Student: A glutamine on one of the target's strands lies against both a strand and a helix of my 94-residue minibinder. The target is a Mur ligase N-terminal catalytic domain-containing protein from Nitrospira sp.

Target sequence: MARDPLTVTQLLAALHGQVEVQEQRGDVNRPVHGIADDSRAVTGGSLFVAVKGERVDGHDFIEQAIKAGAGAVIAQAAVASGSVPFVRVADSRKALGLLGSRFYGDPSARLKKSSA

Starting binder: PPRIKEVESKGEKDEDDGERVYRVRIRLIFDDGSERDLEFEFGREMADESDDEIDERAAEILDDLGLDDLSEDDRELVREFIEIYAFNARAVLR

Folding the sequences together gives this model.
């Protein structure tokens, strides 16, 4: 029996008390199949986390991430996301770390990651 | 009965008679297109709540919202959103 994938809502539990979820909207049953902070790494069903880097701001690539198949978006700013689930958080970089740890930190979950 | 399809939710700091509060609004959007608005707030007592006390508070709020007409799975979904904002309130009101 295959384990059900985590939903966006289930993953938000990793932020409890650490990162404030300021608003959220969208389909509550949307599964997450990966987490990406680079729109070029987004695959179908990825949770895209918009993070400001040194040279680029990930918020500028939310539309591209959605076109690439992102199943949900997390950002620090209110942005248009169409029908794609959206979560606004106080600190998207910290959220990325916590969500990545929750999603990939289980040893069995690491065996499911594609490194190639 | 109709099932929850989408949720819109927001939490924000506010003041009520000079006391800090954390206000939460949740809009449930059902698969038949109907909507249901839920509102609640947390006071400064949240700053001292343990994780177990937050779980109990979320269950109490869920019961008070009058959602017995929803399926068990949909009520649990609403409870999960209440918990998201309860943990926010604890952090924000400390």
């Amino acid at each position: 029996m295959a384990r059900d994938p985590l939903t966006v809502t289930q993953l938000l539990a990793a932020l409890h008390g650490q990162v404030e979820v300021q608003e959220q909207r969208g389909d509550v049953n949307r599964p997450v199949h990966g987490i990406a902070d680079d729109s070029r790494a987004v695959t179908g069903g990825s949770l895209f986390v918009a993070v400001k880097g040194e040279r680029v701001d990930g918020h500028d690539f939310i539309e591209q991430a959605i076109k690439a198949g992102a199943g949900a978006v997390i950002a620090q700013a209110a942005v248009a996301s169409g029908s794609v689930p959206f979560v606004r958080v106080a600190d998207s970089r910290k959220a990325l770390g916590l969500l990545g740890s929750r999603f990939y930190g289980d040893p069995s979950a690491r065996l499911k990651k594609s490194s190639a | 009965p109709p099932r929850i399809k989408e949720v819109e939710s927001k939490g924000e700091k506010d003041e009520d008679d000079g006391e800090r509060v954390y206000r939460v609004r949740i809009r449930l959007i059902f698969d038949d297109g109907s909507e249901r608005d839920l509102e609640f707030e947390f006071g400064r007592e949240m700053a001292d709540e343990s994780d177990d006390e937050i779980d109990e508070r979320a269950a109490e709020i869920l019961d008070d919202l009058g959602l017995d007409d929803l399926s068990e799975d949909d009520r649990e979904l609403v409870r999960e959103f209440i918990e998201i904002y309860a943990f926010n309130a604890r952090a924000v009101l400390r």

Tutor: That is the target's Gln24. The binder's first strand pairs with the target's backbone at Gln22, Gln24, Gly26 and Val28, while its third helix covers the target's Thr9, Leu12, His16 and Val21. Every structure here, and every verdict on whether binding rises, falls or holds, is computed rather than measured.

Student: The starting binder is our running best. If I edit its serine 9 to alanine, which version is predicted to bind more tightly?

Tutor: The running best. Alanine keeps the backbone pairing with the target's Gln24 but has no hydroxyl for the side-chain hydrogen bond. The binder's Val7 also loses its bond to that glutamine.

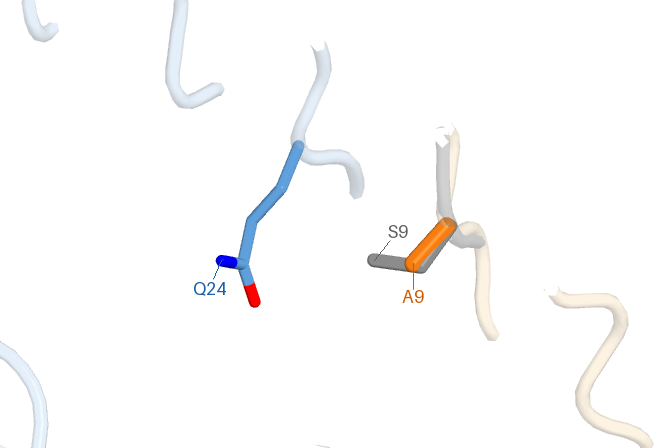
Serine 9 to alanine beside the target's Gln24, with the old side chain gray, the new one orange and target residues blue. Dashes in these pictures mark polar contacts in a single prediction; only those that persist from model to model count as bonds in the text.

Student: How does serine 9 to leucine compare in predicted affinity?

Tutor: It falls short. Leucine rests against the target's Gln24, but the same hydrogen bonds vanish and the binder's Phe81 loses touch with it. Both replacements suggest that this glutamine prefers a small polar partner.

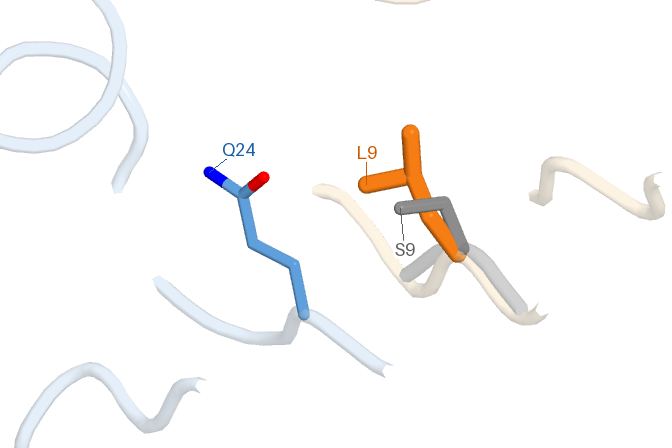
Serine 9 to leucine, with the target's Gln24.

Student: After phenylalanine 81 to valine, is the binder expected to attach better?

Tutor: No, less well. From the third helix, the ring covers the target's Thr9, Gln24 and Val28, whereas valine only grazes the first two. The binder's Lys5 and Val7 also lose hydrogen bonds. Valine probably leaves this patch underfilled.

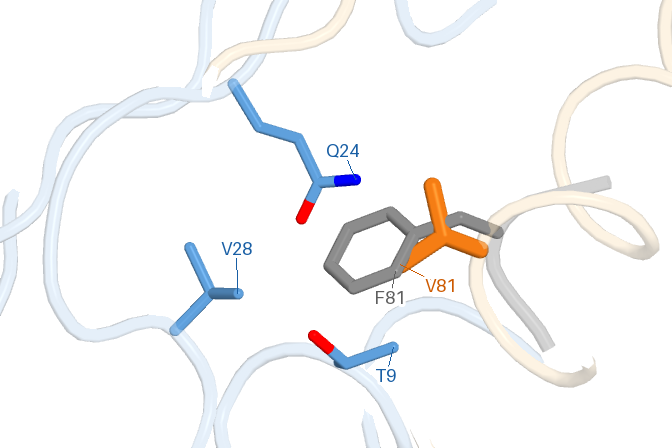
Phenylalanine 81 to valine, with the target's Thr9, Gln24 and Val28.

Student: Does tyrosine 85 to arginine make the modelled association less stable?

Tutor: Yes, much less, and no reliable bound arrangement emerges. This helix tyrosine only brushes the target from Val21 to Gln24, so its contacts hardly explain the drop. A flexible, charged side chain may fit poorly where helix meets strand.

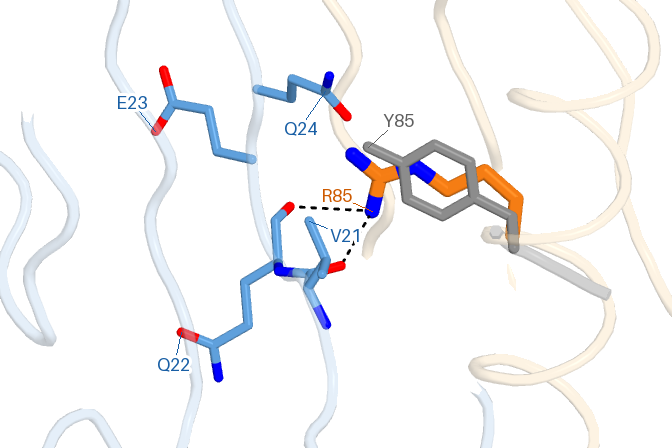
Tyrosine 85 to arginine, with the target's Val21, Gln22, Glu23 and Gln24.

Student: Which is predicted to bind more tightly, phenylalanine 87 to arginine or the running best?

Tutor: Neither; they look equivalent. Both side chains lie against the target's His16, while small gains and losses elsewhere seem to cancel. An aromatic ring appears optional here, but the running best stays.

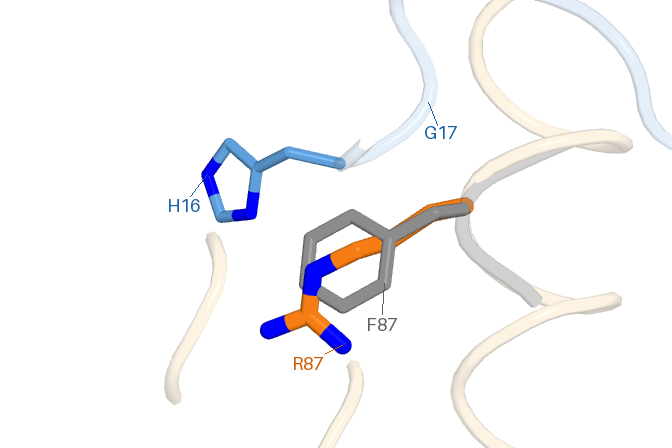
Phenylalanine 87 to arginine, with the target's His16 and Gly17.

Student: How does predicted affinity fare with glutamate 8 to tyrosine, leucine 77 to valine and tyrosine 85 to asparagine together?

Tutor: It falls far short, with no dependable placement. Originally the binder's Glu8 lies against the target's Arg25, and Leu77 against its Thr9 and Val28. The edits remove a complementary charge and shrink two helix side chains, but we cannot single out a cause.

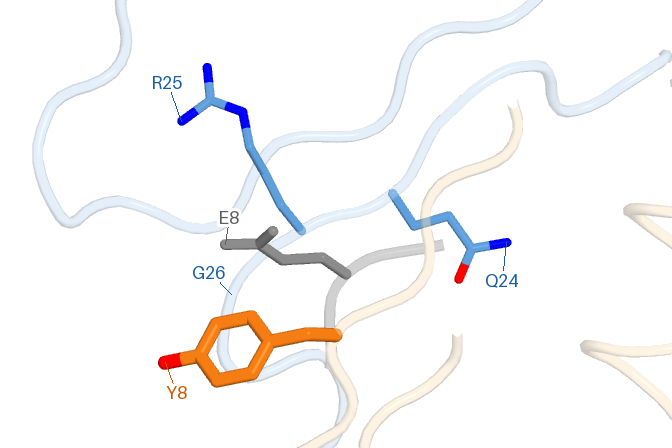
Glutamate 8 to tyrosine, with the target's Gln24, Arg25 and Gly26.

Student: Is attachment expected to improve after glutamate 6 to leucine?

Tutor: No, it is much worse. Either residue on this strand touches the target's Gly26 and Asp27, but the binder's Lys5 loses its backbone bond to the target's Val28. Leucine may suit that polar loop poorly, though the contacts don't account for so large a loss.

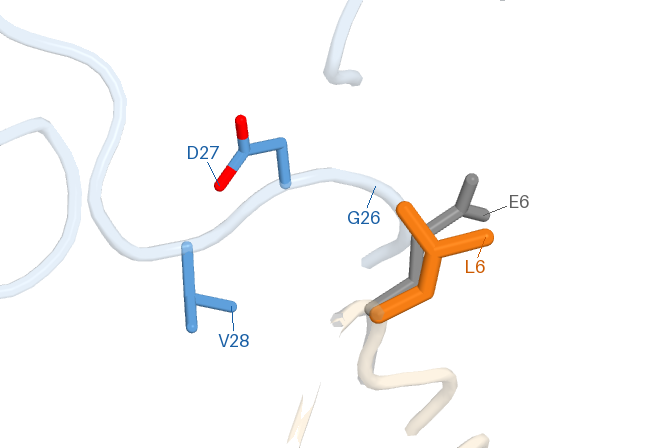
Glutamate 6 to leucine, with the target's Gly26, Asp27 and Val28.

Student: Does isoleucine 4 to valine destabilize the modelled complex?

Tutor: No, stability is about the same. Both residues, in the loop before the first strand, only skim the target's Val28, so trimming a carbon probably costs little. We keep isoleucine.

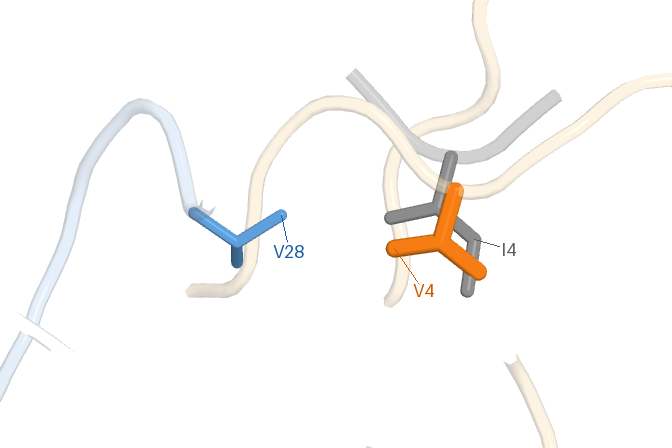
Isoleucine 4 to valine, with the target's Val28.

Student: Combine valine 7 to isoleucine, serine 9 to isoleucine and asparagine 88 to isoleucine. Which design is predicted to hold more tightly?

Tutor: The running best, by far; the variant finds no convincing position. The binder's Val7 and Ser9 normally pair with the target's strand and adjoining loop, while Asn88 bonds to the target's Val21 backbone. Isoleucine's side chain cannot donate hydrogen bonds, which may matter, but the effects are entangled.

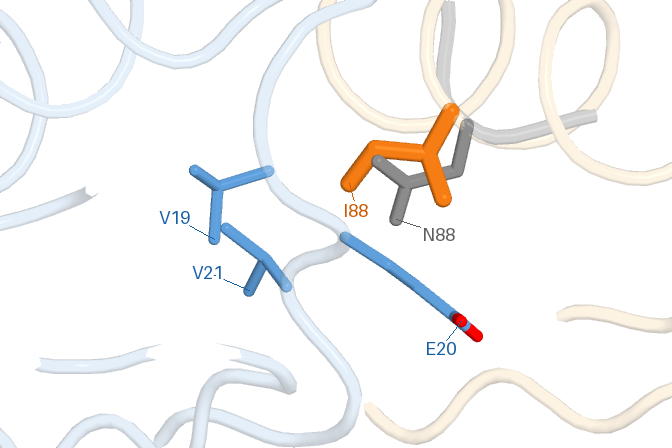
Asparagine 88 to isoleucine, laid onto the earlier design's pose, with the target's Val19, Glu20 and Val21.

Student: How do isoleucine 4 to phenylalanine, leucine 77 to phenylalanine and glutamate 83 to aspartate together compare in predicted affinity?

Tutor: Far below the running best, and the docking is uncertain. The binder's Ile4 and Leu77 both border the target's Val28, so two rings might crowd it. Glu83 scarcely reaches the target's His16. This round cannot separate their roles.

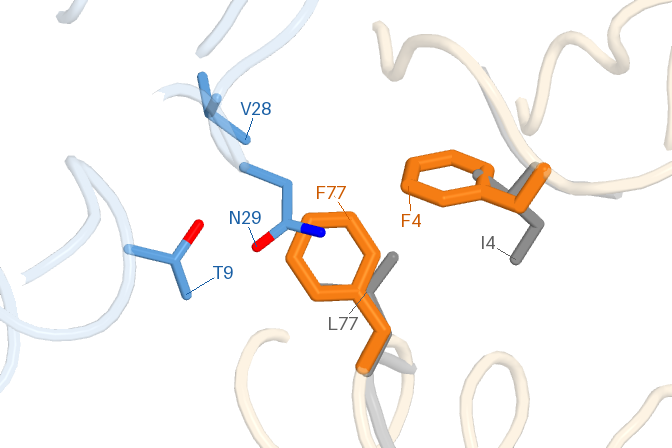
Leucine 77 to phenylalanine and isoleucine 4 to phenylalanine, with the target's Thr9, Val28 and Asn29.

Student: After asparagine 88 to serine, is the binder expected to attach better?

Tutor: Yes, and this becomes the running best. Serine keeps both the contact with the target's Glu20 and the bond to its Val21 backbone. The binder's Ile84, Tyr85 and Val92 gain contacts with the target's His16, Val21 and Glu20, respectively. A shorter donor may let the helix settle closer.

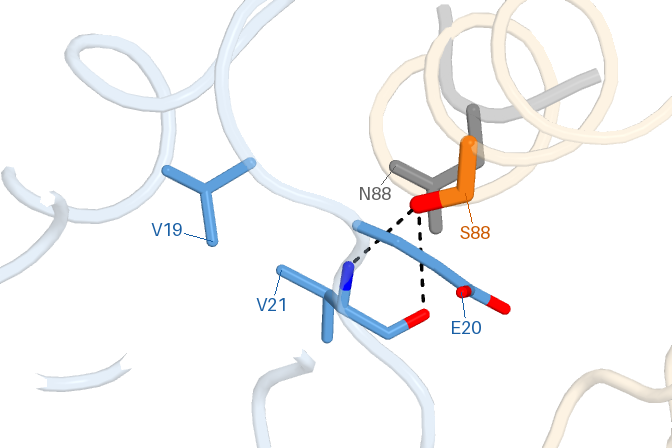
Asparagine 88 to serine, with the target's Val19, Glu20 and Val21.

Student: From there, does serine 88 to glutamate make the modelled association less stable?

Tutor: Yes, greatly, leaving no trustworthy complex. Glutamate is longer, cannot donate serine's bond to the target's Val21 backbone, and brings negative charge toward the target's Glu20. Any of these could contribute.

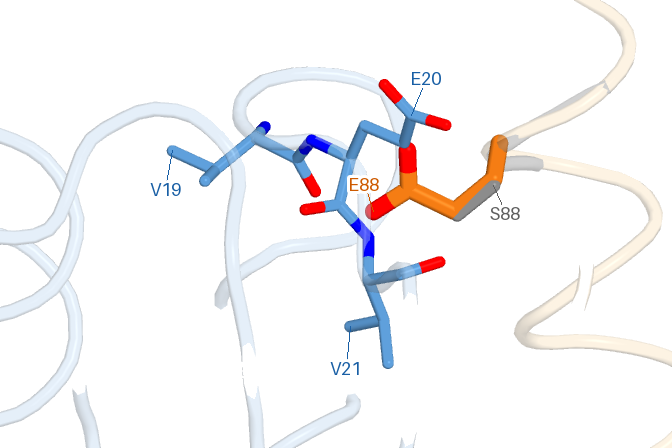
Serine 88 to glutamate, laid onto the earlier design's pose, with the target's Val19, Glu20 and Val21.

Student: Which is predicted to bind more tightly, isoleucine 84 to alanine or the running best?

Tutor: The running best. Isoleucine reaches from the helix onto the target's Leu12, His16 and Val21, while alanine only grazes its His16 and Gln24. Hydrogen bonds around that glutamine rearrange, apparently without making up for the lost hydrophobic cover.

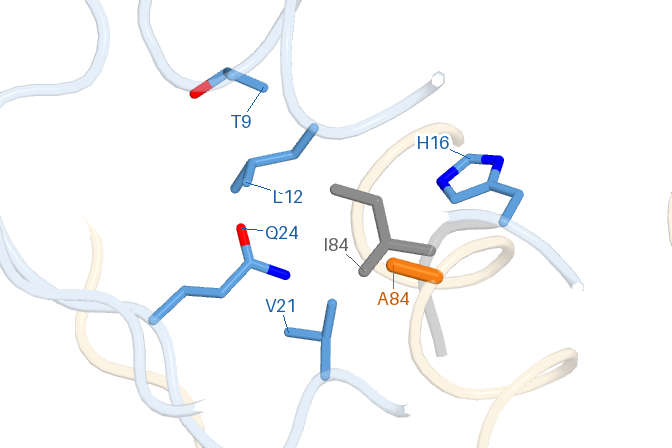
Isoleucine 84 to alanine, with the target's Thr9, Leu12, His16, Val21 and Gln24.

Student: How does predicted affinity compare after valine 7 to serine, serine 9 to arginine and phenylalanine 81 to leucine?

Tutor: It falls far short, with no credible binding geometry. All three original residues meet the target's Gln24, and Val7 and Phe81 also cover its Val28. Remodelling that whole cluster may be too disruptive, though no edit is isolated.

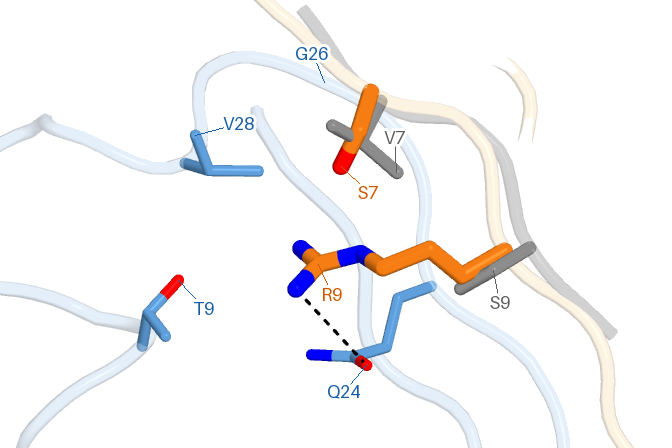
Valine 7 to serine and serine 9 to arginine, with the target's Thr9, Gln24, Gly26 and Val28.

Student: With serine 9 to lysine, leucine 77 to histidine and tyrosine 85 to histidine, is attachment expected to improve?

Tutor: No, it is far worse, and the placement is unresolved. The edits replace the hydroxyl bonding to the target's Gln24 and put more polar side chains by its Val28 and Val21. Each is a plausible cause.

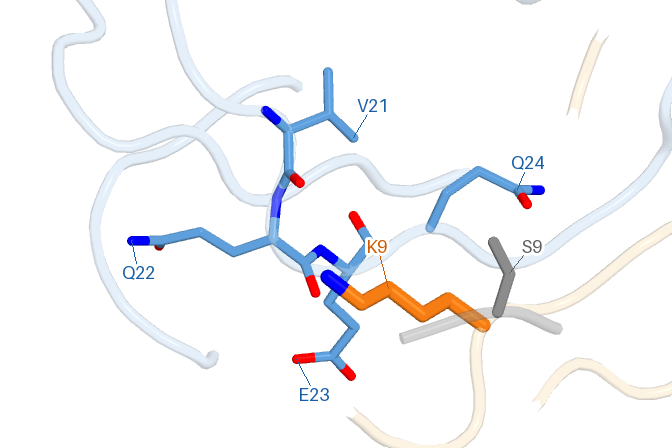
Serine 9 to lysine, laid onto the earlier design's pose, with the target's Val21, Gln22, Glu23 and Gln24.

Student: Does tyrosine 22 to phenylalanine destabilize the modelled complex?

Tutor: Yes. From the binder's second strand, tyrosine hydrogen-bonds to the target's Glu20, which phenylalanine hardly reaches. Only the hydroxyl is removed, so that bond probably matters.

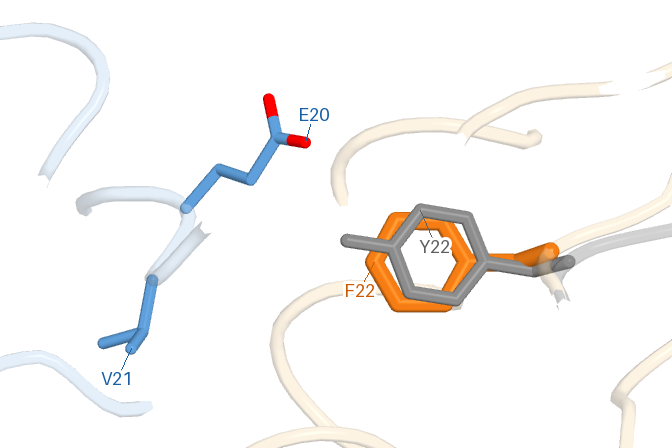
Tyrosine 22 to phenylalanine, with the target's Glu20 and Val21.

Student: Which is predicted to bind more tightly, glutamate 83 to threonine or the running best?

Tutor: The threonine variant, which we carry forward. Glutamate only skims the target's His16, whereas threonine nestles against it, and the binder's Ile84 gives up that contact. The binder's Lys10 also regains contact with the target's Glu23. A compact, uncharged side chain seems to suit the histidine.

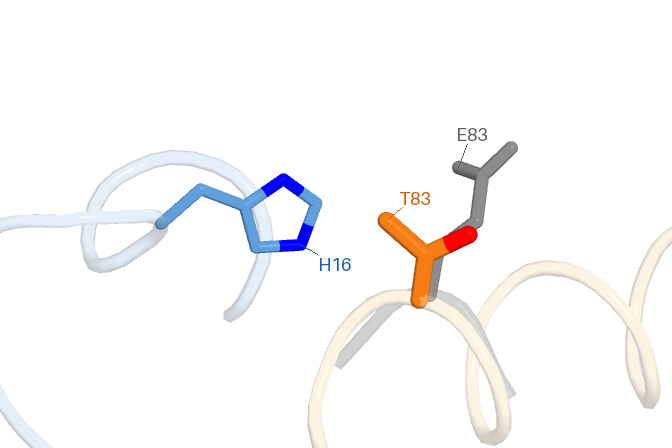
Glutamate 83 to threonine, with the target's His16.

Student: How does valine 7 to leucine compare in predicted affinity?

Tutor: It matches closely, so valine stays. Leucine stops packing against the target's Gln24, but its backbone still bonds to Gln24 and Gly26, and its side chain still covers the target's Val28. Either hydrophobic residue seems adequate.

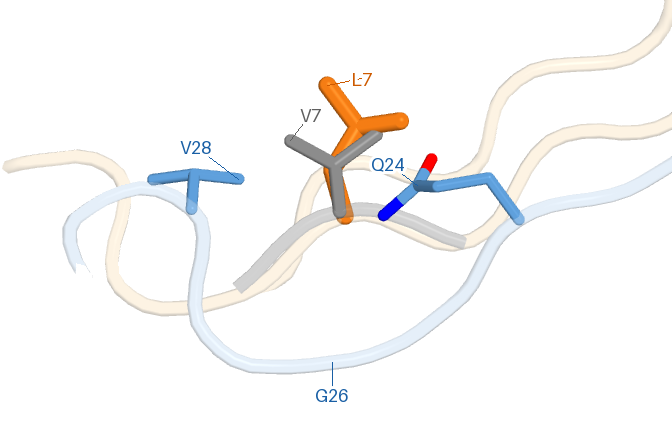
Valine 7 to leucine, with the target's Gln24, Gly26 and Val28.

Student: After lysine 10 to arginine, phenylalanine 81 to isoleucine and alanine 91 to leucine, is the binder expected to attach better?

Tutor: Yes, and all three are kept. The binder's Lys10 touches the target's Glu23 near the like-charged target Arg88; arginine only brushes Gln22 and Glu23. Ile81 meets the target's Thr9, Gln24 and Val28 more lightly than the ring does. Ala91 has no steady contact, but Leu91 spans the target's loop from Gly17 to Glu20. The binder's Tyr22 gains a bond to the target's Val21 backbone, while Lys5 and Val7 lose bonds. The new loop coverage could explain the gain, but no edit is tested alone.

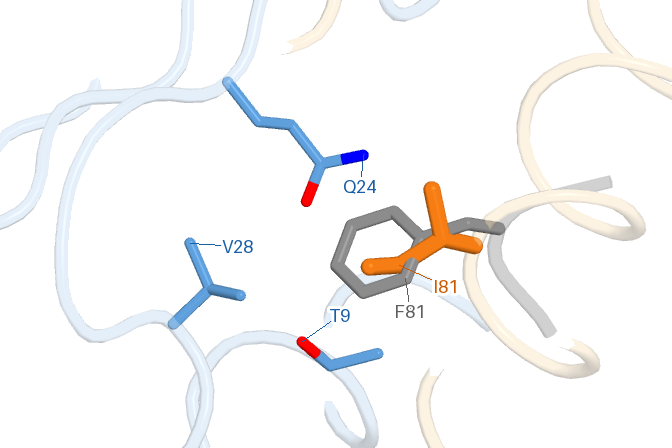
Phenylalanine 81 to isoleucine, with the target's Thr9, Gln24 and Val28.

Student: Which design is best overall?

Tutor: That one, predicted to bind far better than the start, with a confidently modelled interface. It carries Arg10, Ile81, Thr83, Ser88 and Leu91.

Final binder: PPRIKEVESRGEKDEDDGERVYRVRIRLIFDDGSERDLEFEFGREMADESDDEIDERAAEILDDLGLDDLSEDDRELVREIITIYAFSARLVLR

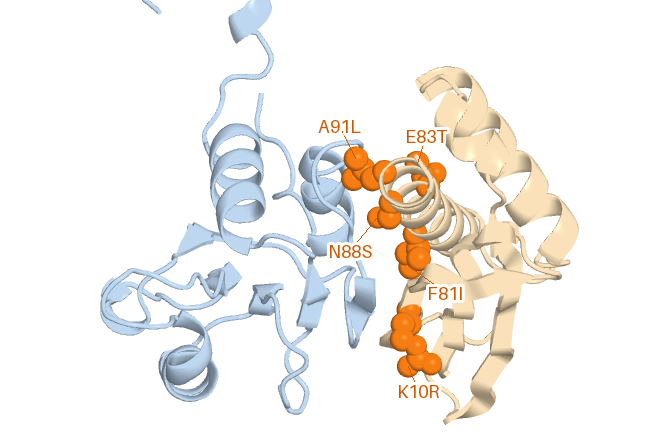
The whole final complex, with the target pale blue, the binder pale orange and side chains that differ from the start as orange spheres.

Student: What does this target want from a binder?

Tutor: The predictions favor a strand whose positions 7, 9 and 11 pair with the target's Gly26, Gln24 and Gln22 backbone. They favor valine or leucine at binder position 7, glutamate over leucine at 6, and serine at 9, although its side-chain bond is absent from the final model. The binder's Tyr22 hydroxyl and a small donor at 88 suit the target's Glu20 and Val21 backbone.

Along the binder's helix, they favor hydrophobic bulk at 84 over the target's Leu12 and Val21, threonine at 83 beside its His16, and retaining Leu77 and Tyr85. Position 87 accepts phenylalanine or arginine. Leu91 and Ile81 are supported only as part of a combination. The predictions argue against alanine or leucine at 9, valine at 81, alanine at 84, arginine at 85 and glutamate at 88.